Fitting a helical minibinder to a Treponema repeat protein

How does a helix grip a surface where small nonpolar patches lie among charged and polar groups? Covering the patches is favorable, but every polar group buried along the way gives up water and needs a new partner. That is the problem posed by a site of strands and loops on a Listeria/Bacterioides repeat-containing protein from Treponema.

The target sequence: MTGDDSKTIEYKLSFSANGGTGEMESITKEENEKINLPAVKFSRTGFEFLNWNTVADGSGTSYADSAEFIFNADTTLHAQWKEKKAAPSNPENPTQPQNP

The starting design, an 89-residue minibinder: SLELEASEVEVEMMAALAEVRRQKRQARGNATLMLRLNQLEQFVSTTLTSWIKKRKQGDVDIEDLIDLGRAQLEVMKTNIDSLRAKLAQ

Co-folded model of the target and the binder:
């Protein structure tokens, strides 16, 4: 096959905040290239970052923060969040209403 | 005690890693399951290492660290159970 020998296959890695806030740029690399995932830049008030997952609801493949990632398909990694234990409904100032 | 609870989390994560490695031995000859198990092993190993490092540094409140580790264990166990079921087919 002539003419197509120079084609490169590239895949795009995107990041979803999945209920959090912030921005993380997508990364495009050639097939089979390997990176370590960048440190998470998303945050979510009341939550702690748990891990990445290929499906928003966590039913896909889980990746740890800064895990190795191999480019073999276009992929979106969705932040998974662990809700911090809620403070008691009566926080450090329980006698004052918080309604402005 | 909170230190005993933290030790239990660490032991359970080490047990999860050992279980993934056992599943990889069962999965020899099944390339699809092996790829999934290799990825799960990386997830468990990296998570365990990071959790132990946070525990040693002491910069994170120990109750929060235990809660995080339990949530991480739930993710590990869900994936281990799913793959165990597929290996039994």
């Amino acid at each position: 096959m002539t003419g197509d020998d120079s084609k490169t296959i590239e895949y795009k890695l995107s990041f979803s905040a999945n209920g959090g806030t912030g921005e993380m740029e997508s990364i495009t690399k050639e097939e089979n290239e390997k990176i370590n995932l960048p440190a998470v830049k998303f945050s979510r008030t009341g939550f702690e970052f748990l891990n990445w997952n290929t499906v928003a609801d966590g039913s896909g493949t889980s990746y740890a923060d800064s895990a190795e990632f191999i480019f073999n398909a276009d992929t979106t990694l969705h932040a998974q969040w662990k809700e911090k234990k809620a403070a008691p409904s009566n926080p450090e100032n329980p006698t004052q209403p918080q309604n402005p | 005690s909170l230190e005993l609870e933290a030790s239990e989390v660490e032991v359970e994560m080490m047990a999860a890693l050992a279980e993934v490695r056992r599943q990889k031995r069962q999965a020899r000859g099944n390339a699809t399951l092996m790829l999934r198990l290799n990825q799960l092993e990386q997830f468990v190993s990296t998570t365990l290492t990071s959790w132990i490092k946070k525990r040693k540094q002491g910069d994170v409140d120990i109750e929060d660290l235990i809660d995080l580790g339990r949530a991480q264990l739930e993710v590990m166990k869900t994936n281990i159970d799913s793959l165990r079921a597929k290996l039994a087919q």

All structures and binding outcomes here are computed predictions, and none comes from an experiment. The binder meets the target with its second and third helices. In each trial, a script mutates the best design so far, called the template.

Trial 1 pairs I52K on helix 2 with N79H on helix 3. The binder's Ile52 has no lasting target contact, and its Asn79 only grazes target Ser62. The mutant is predicted to engage the target more tightly than the starting design, and it becomes the template. His79 hydrogen-bonds to Ser62 while Lys52 finds no steady partner, so the histidine is the likelier contributor, though neither mutation is tested alone.

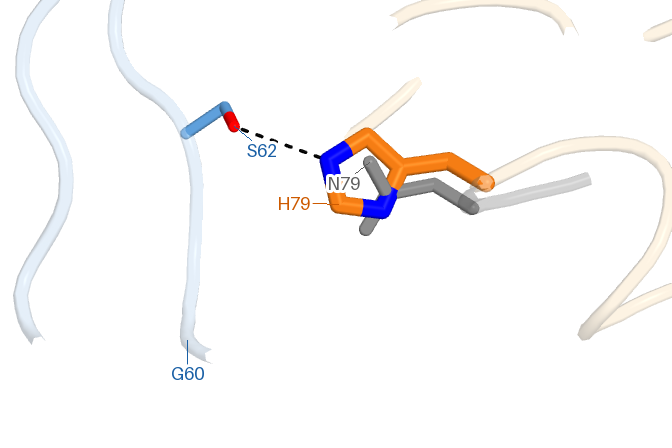
N79H beside target Gly60 and Ser62, with the old side chain in gray, the new one in orange and target residues in blue. Throughout, dashed lines are the polar contacts of just the one model drawn; only those that persist from model to model count as bonds in the text.

Trial 2 makes F43W on helix 2, where Phe43 rests against target Asn51, Ser62, Tyr63 and Ala64. Predicted binding is far worse than the template's, and Phe43 stays. The mutant cannot be placed on the target with confidence, perhaps because the larger indole ring does not fit.

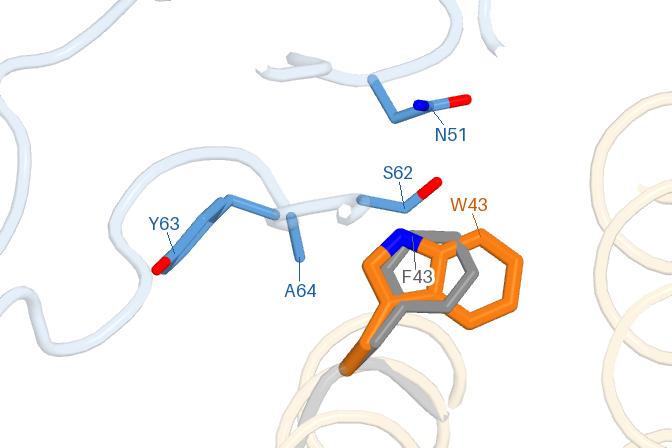
F43W overlaid on the template's pose, with target Asn51, Ser62, Tyr63 and Ala64.

Trial 3 combines V75H and H79A on helix 3. Val75 brushes target Leu50, Asn51 and Ser62, and His79 bonds to that serine. Judged against the template, the pair greatly diminishes computed binding and is dropped. No reliable pose emerges. Alanine cannot make the side-chain hydrogen bond, and histidine may be too bulky or polar at position 75.

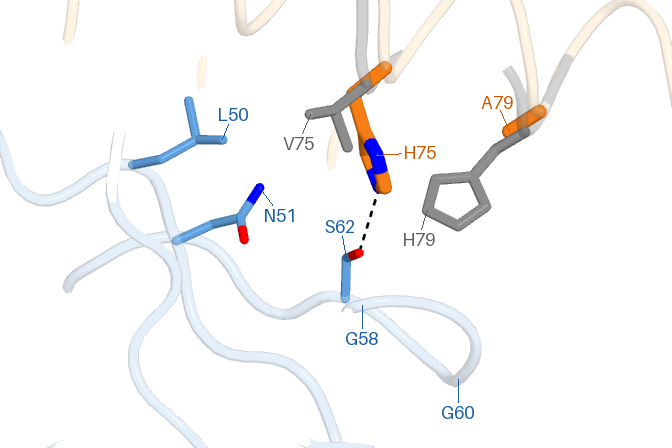
V75H and H79A near target Leu50, Asn51 and Ser62.

Trial 4, D67E, lengthens a helix 3 side chain that lies against target Lys85. Think of it as roughly neutral for predicted binding, so the template is unchanged. Glu67 keeps both the charge and the lysine contact, which may explain the tolerance, although binder Leu68 slips off target Leu50.

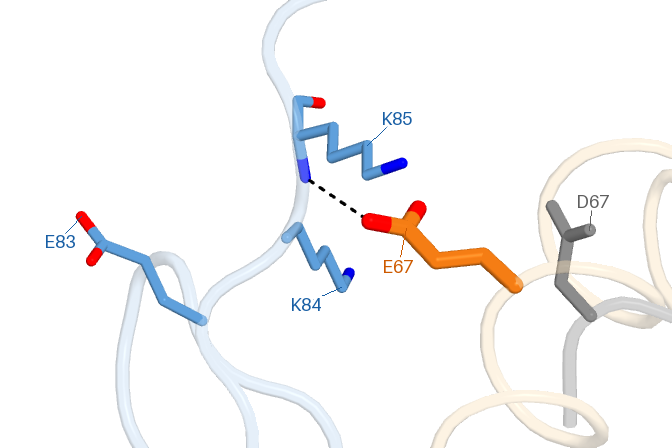
D67E beside target Glu83, Lys84 and Lys85.

Trial 5 brings Q42H and F43T to helix 2. Gln42 leans on target Glu68 and hydrogen-bonds to its backbone, while Phe43 covers target Asn51 and the loop from Ser62 to Ala64. The pair is predicted to be strongly affinity-reducing and is discarded. There is no trustworthy pose to inspect, but threonine would fill little of the ring's space, and histidine may miss the backbone bond.

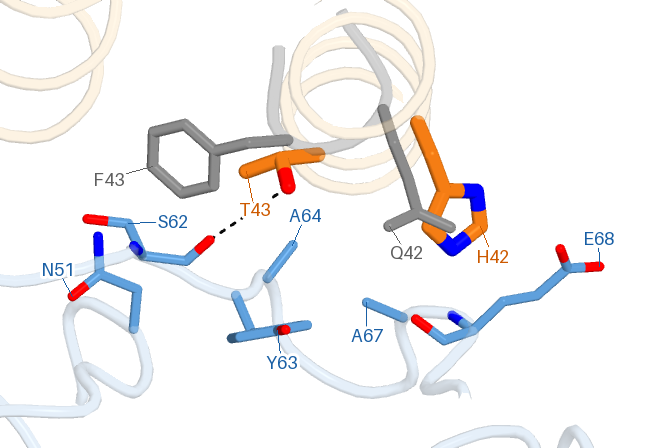
Q42H and F43T with target Asn51, Ser62 to Ala64, and Glu68.

Trial 6 tries F43Q with D64R, replacing the same ring along with helix 3's Asp64, which lightly touches target Glu48. This binder is expected to hold the target far less tightly than the template and is set aside. Its placement is uncertain. Arginine could in principle attract Glu48, but any such benefit seems unable to offset the missing ring.

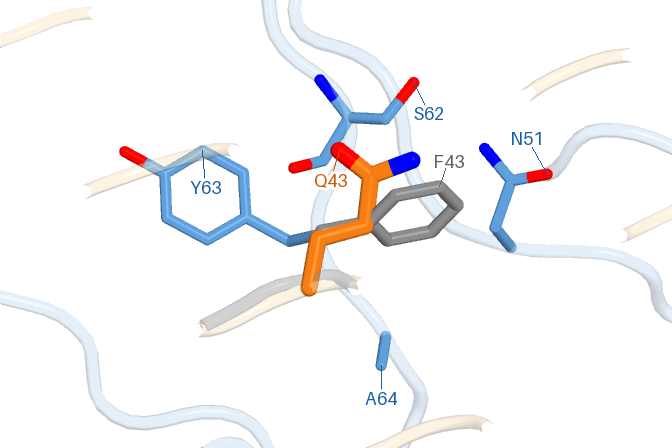
F43Q overlaid on the template's pose, with target Asn51, Ser62, Tyr63 and Ala64.

Trial 7 makes Q39M on helix 2, where Gln39 skims target Thr61. Modelled binding is about on par with the template's, and Gln39 remains. Met39 settles against target Tyr63 while binder Leu68 loses target Leu50, so gain and loss may cancel.

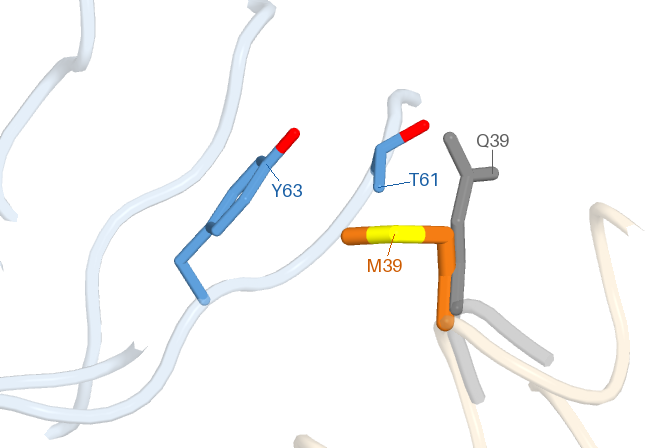
Q39M near target Thr61 and Tyr63.

Trial 8, Q42F, replaces the glutamine bonded to the backbone of target Glu68. Relative to the template, predicted binding falls sharply, and the mutation is not kept. Phe42 still touches Glu68, but its side chain cannot form the hydrogen bond. Binder Thr46 and Gln72 also lose target Ala64 and Leu50, respectively, suggesting that the ring disturbs the wider fit.

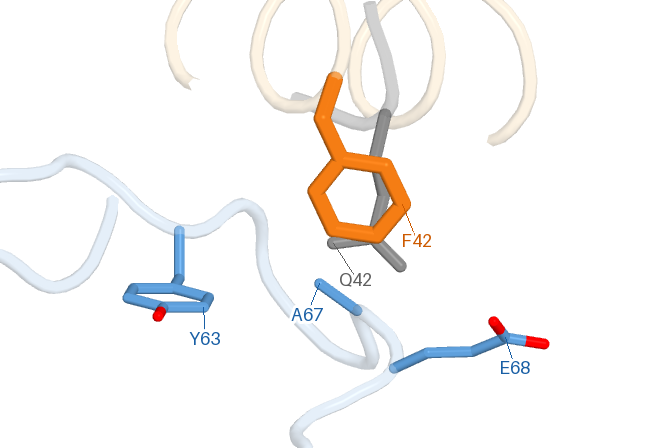
Q42F beside target Tyr63, Ala67 and Glu68.

Trial 9 joins Q42R and D67Y, changing the residues that meet target Glu68 and Lys85. Count this as a predicted downgrade, leaving the template as it is. Tyr67 spreads over target Lys82, Lys84 and Lys85 and bonds to the backbone of Glu83. However, Arg42 hardly reaches Glu68, and binder Leu68 and Gln72 both leave target Leu50. The new contacts apparently do not repay those losses.

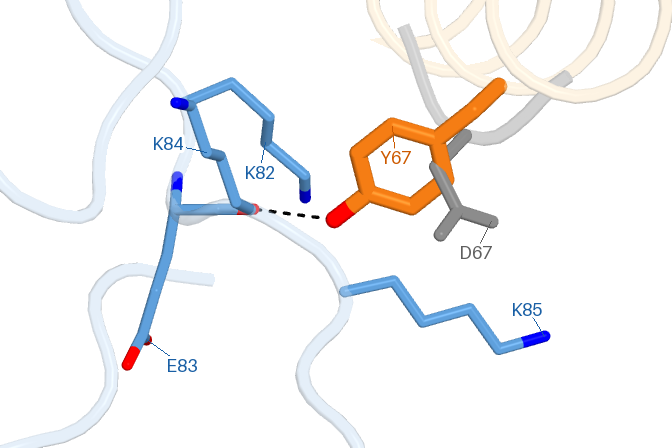
D67Y with target Lys82, Glu83, Lys84 and Lys85.

Trial 10 makes S50L on helix 2, where Ser50 has no consistent target partner. The mutation is computed to be affinity-enhancing and enters the template. The binder's new Leu50 lies against target Asp65, and its Gln39 now nestles against target Thr61 and Tyr63. Leucine probably spans a gap that serine cannot, helping to seat the helix along the loop.

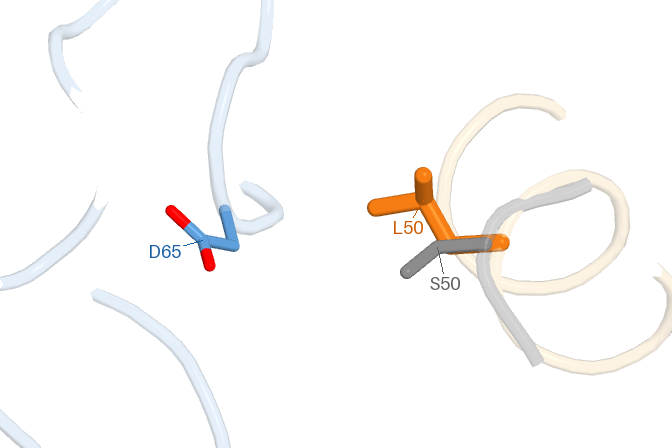
S50L beside target Asp65.

Trial 11 repeats F43W on the updated template, where Phe43 still covers target Asn51 and Ser62 to Ala64. The mutant is predicted to engage far less tightly and is dropped. Once more it has no dependable pose, consistent with limited room around the ring.

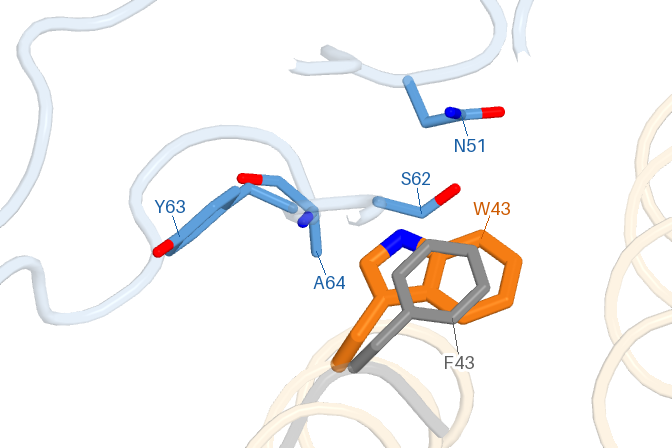
F43W overlaid on the updated template's pose, with target Asn51, Ser62, Tyr63 and Ala64.

Trial 12 combines V75Q and H79S. In this template, Val75 presses on target Leu50, and His79 both touches and bonds to target Ser62. Computed binding is far worse, so neither is retained. Gln75 keeps the leucine contact and adds a hydrogen bond to target Asn51, but Ser79 has no steady contact, and binder Gln39 loses target Thr61 and Tyr63. Serine may simply be too short to stand in for histidine.

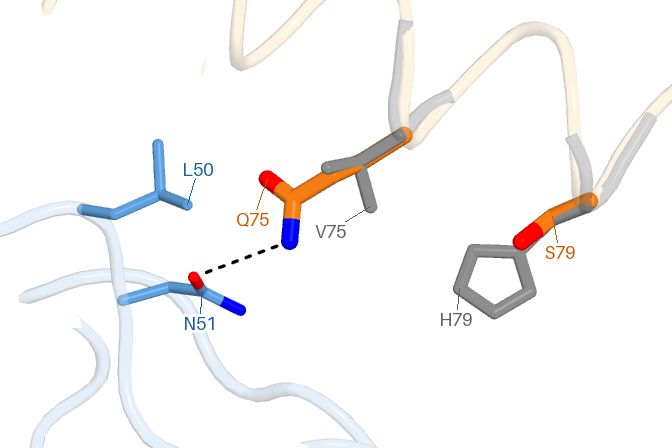
V75Q and H79S near target Leu50 and Asn51, with the old binder overlaid on the new pose.

Trial 13, F43N, puts a small amide in place of the ring over target Asn51 and Ser62 to Ala64. Compared with the template, predicted binding is greatly diminished, and Phe43 stays. Of those partners Asn43 keeps only Ala64, bonding to its backbone. Binder Thr46 and Asp64 pick up target Ser66 and Lys84, respectively, while Gln39 loses its contacts. A hydrogen bond seems a poor trade for the ring's broad coverage.

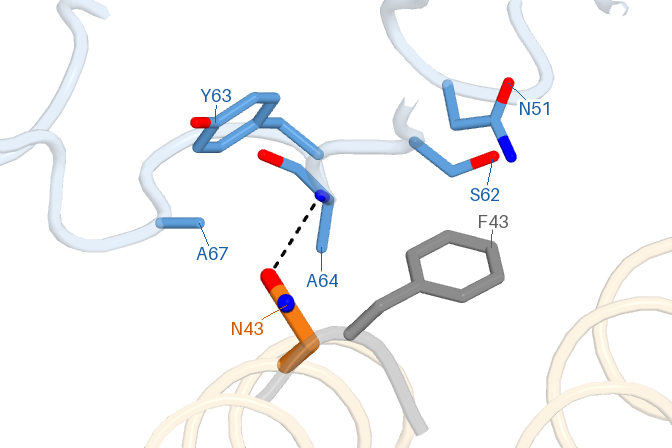
F43N with target Asn51, Ser62, Tyr63 and Ala64.

Trial 14 pairs L50I with D67E. Binder Leu50 rests on target Asp65, and Asp67 now forms a salt bridge with target Lys85. Think of the pair as a downgrade to modelled binding, and it is not carried forward. Ile50 only grazes Asp65, Glu67 trades the salt bridge for a bond to the lysine's backbone, and binder Gln39 leaves target Tyr63. Since D67E alone is about neutral on an earlier template, isoleucine's different branching is the likelier cause.

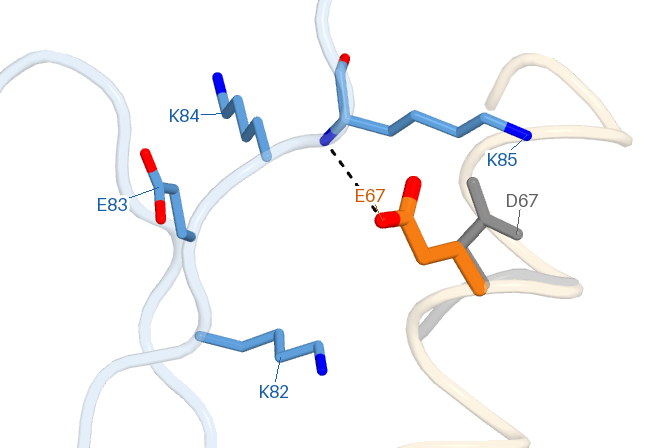
D67E beside target Lys82, Glu83, Lys84 and Lys85.

Trial 15 couples L50I, again opposite target Asp65, with Q72N on helix 3, where Gln72 brushes target Leu50. The prediction marks the pair as affinity-reducing, and the template stands. Asn72 sits against that leucine and hydrogen-bonds to its backbone and to target Asn51. Yet Ile50 only skims target Asp65 and Ser66, and binder Gln39 again loses target Tyr63. The repeated pattern points to isoleucine without isolating it.

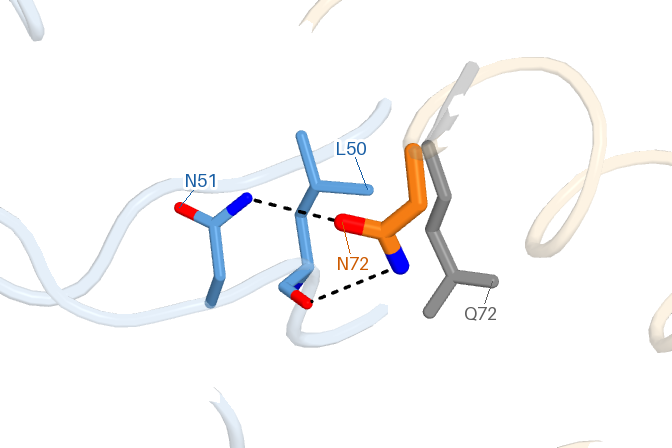
Q72N near target Leu50 and Asn51.

Trial 16 makes Q42Y at the glutamine that bonds to target Glu68's backbone. This binder is expected to engage less tightly than the template and is passed over. Tyr42 preserves both the contact and the bond, though binder Gln39 loses target Tyr63. Keeping the bond may explain why the setback is milder than with phenylalanine, while the ring's bulk may still carry a cost.

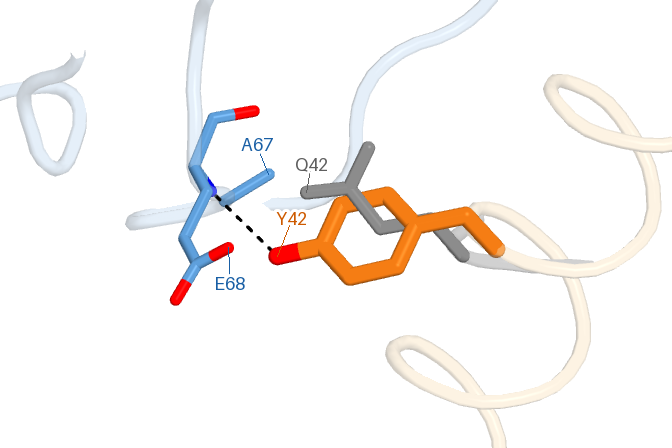
Q42Y beside target Ala67 and Glu68.

Trial 17 introduces Q42M and F43Y, at the residues facing target Glu68 and the patch of Asn51 and Ser62 to Ala64. Predicted binding is far worse than the template's, and both are discarded. Met42 touches target Tyr63 and Glu68 without the backbone bond. Tyr43 keeps the ring's partners and adds a hydrogen bond to Asn51. The lost bond, a crowded hydroxyl or both could be responsible.

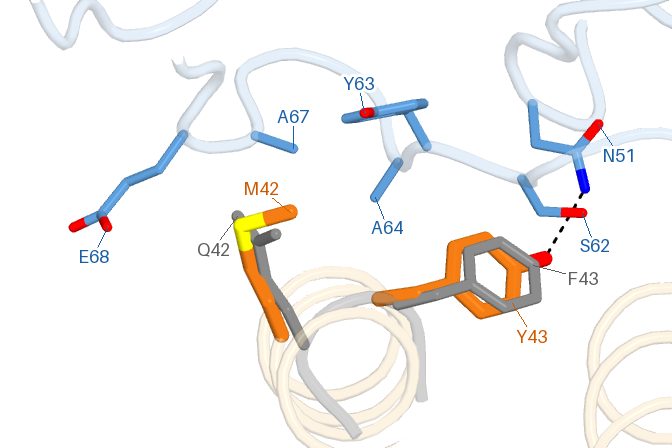
Q42M and F43Y with target Asn51, Ser62 to Ala64, and Glu68.

Trial 18 makes A71H on helix 3, where Ala71 sits against target Lys82. Judged against the template, it diminishes computed binding, so alanine remains. His71 reaches target Leu50 as well as Lys82, but binder Asp67 loses its salt bridge to target Lys85, and Gln39 parts from target Tyr63. The larger side chain may nudge the binder out of place.

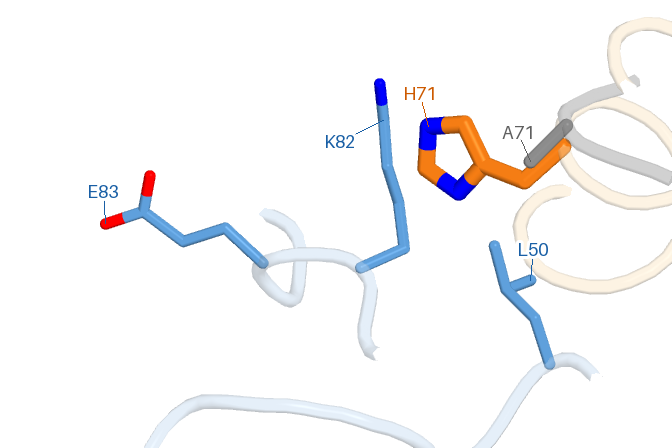
A71H near target Leu50, Lys82 and Glu83.

Trial 19, Q42N, shortens the amide side chain that leans on target Glu68 and bonds to its backbone. Think of it as a predicted upgrade, and it joins the template. Asn42 keeps the hydrogen bond without otherwise resting on Glu68, and binder Gln39 loses target Tyr63. The contacts do not explain the gain, though a shorter side chain may give up less freedom in forming the bond.

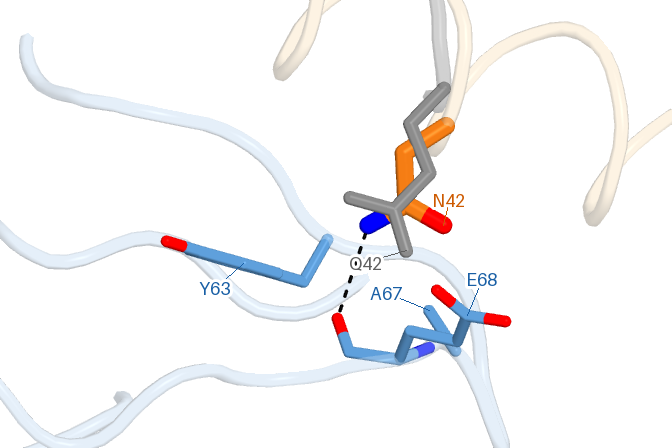
Q42N beside target Tyr63, Ala67 and Glu68.

The best design overall carries Q42N, S50L, I52K and N79H. It is predicted to bind far better than the starting design, with a confidently modelled interface.

Its sequence: SLELEASEVEVEMMAALAEVRRQKRQARGNATLMLRLNQLENFVSTTLTLWKKKRKQGDVDIEDLIDLGRAQLEVMKTHIDSLRAKLAQ

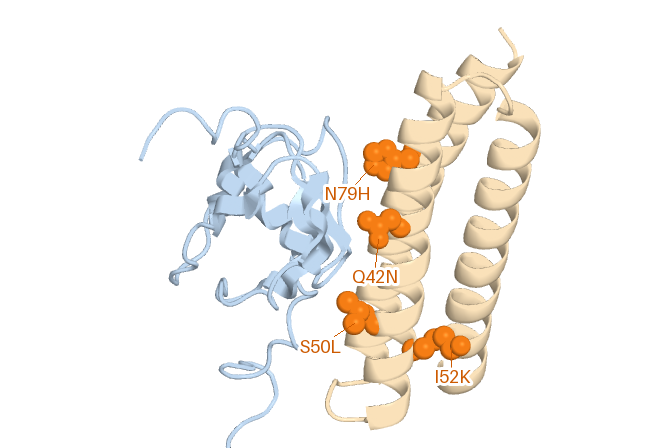
The whole final complex, with the target in pale blue, the binder in pale orange and side chains that differ from the start as orange spheres.

On the binder's helix 2, the predictions favor phenylalanine at position 43, covering target Asn51 and Ser62 to Ala64. Every design that replaces it fares far worse, including those with tryptophan or asparagine as the only mutation. Position 42 does best with a short amide that bonds to target Glu68's backbone, and aromatic rings are best avoided there. Position 50 favors leucine against target Asp65, over serine and probably over isoleucine.

On helix 3, the predictions favor a small alanine at 71 against target Lys82 and support keeping aspartate at 67 beside target Lys85. They also favor histidine at 79, bonded to target Ser62, with valine at 75, although that evidence comes only from paired mutations. Above all, avoid trading these interactions for new ones, since several mutants gain hydrogen bonds or cover more surface and are still predicted to bind less well.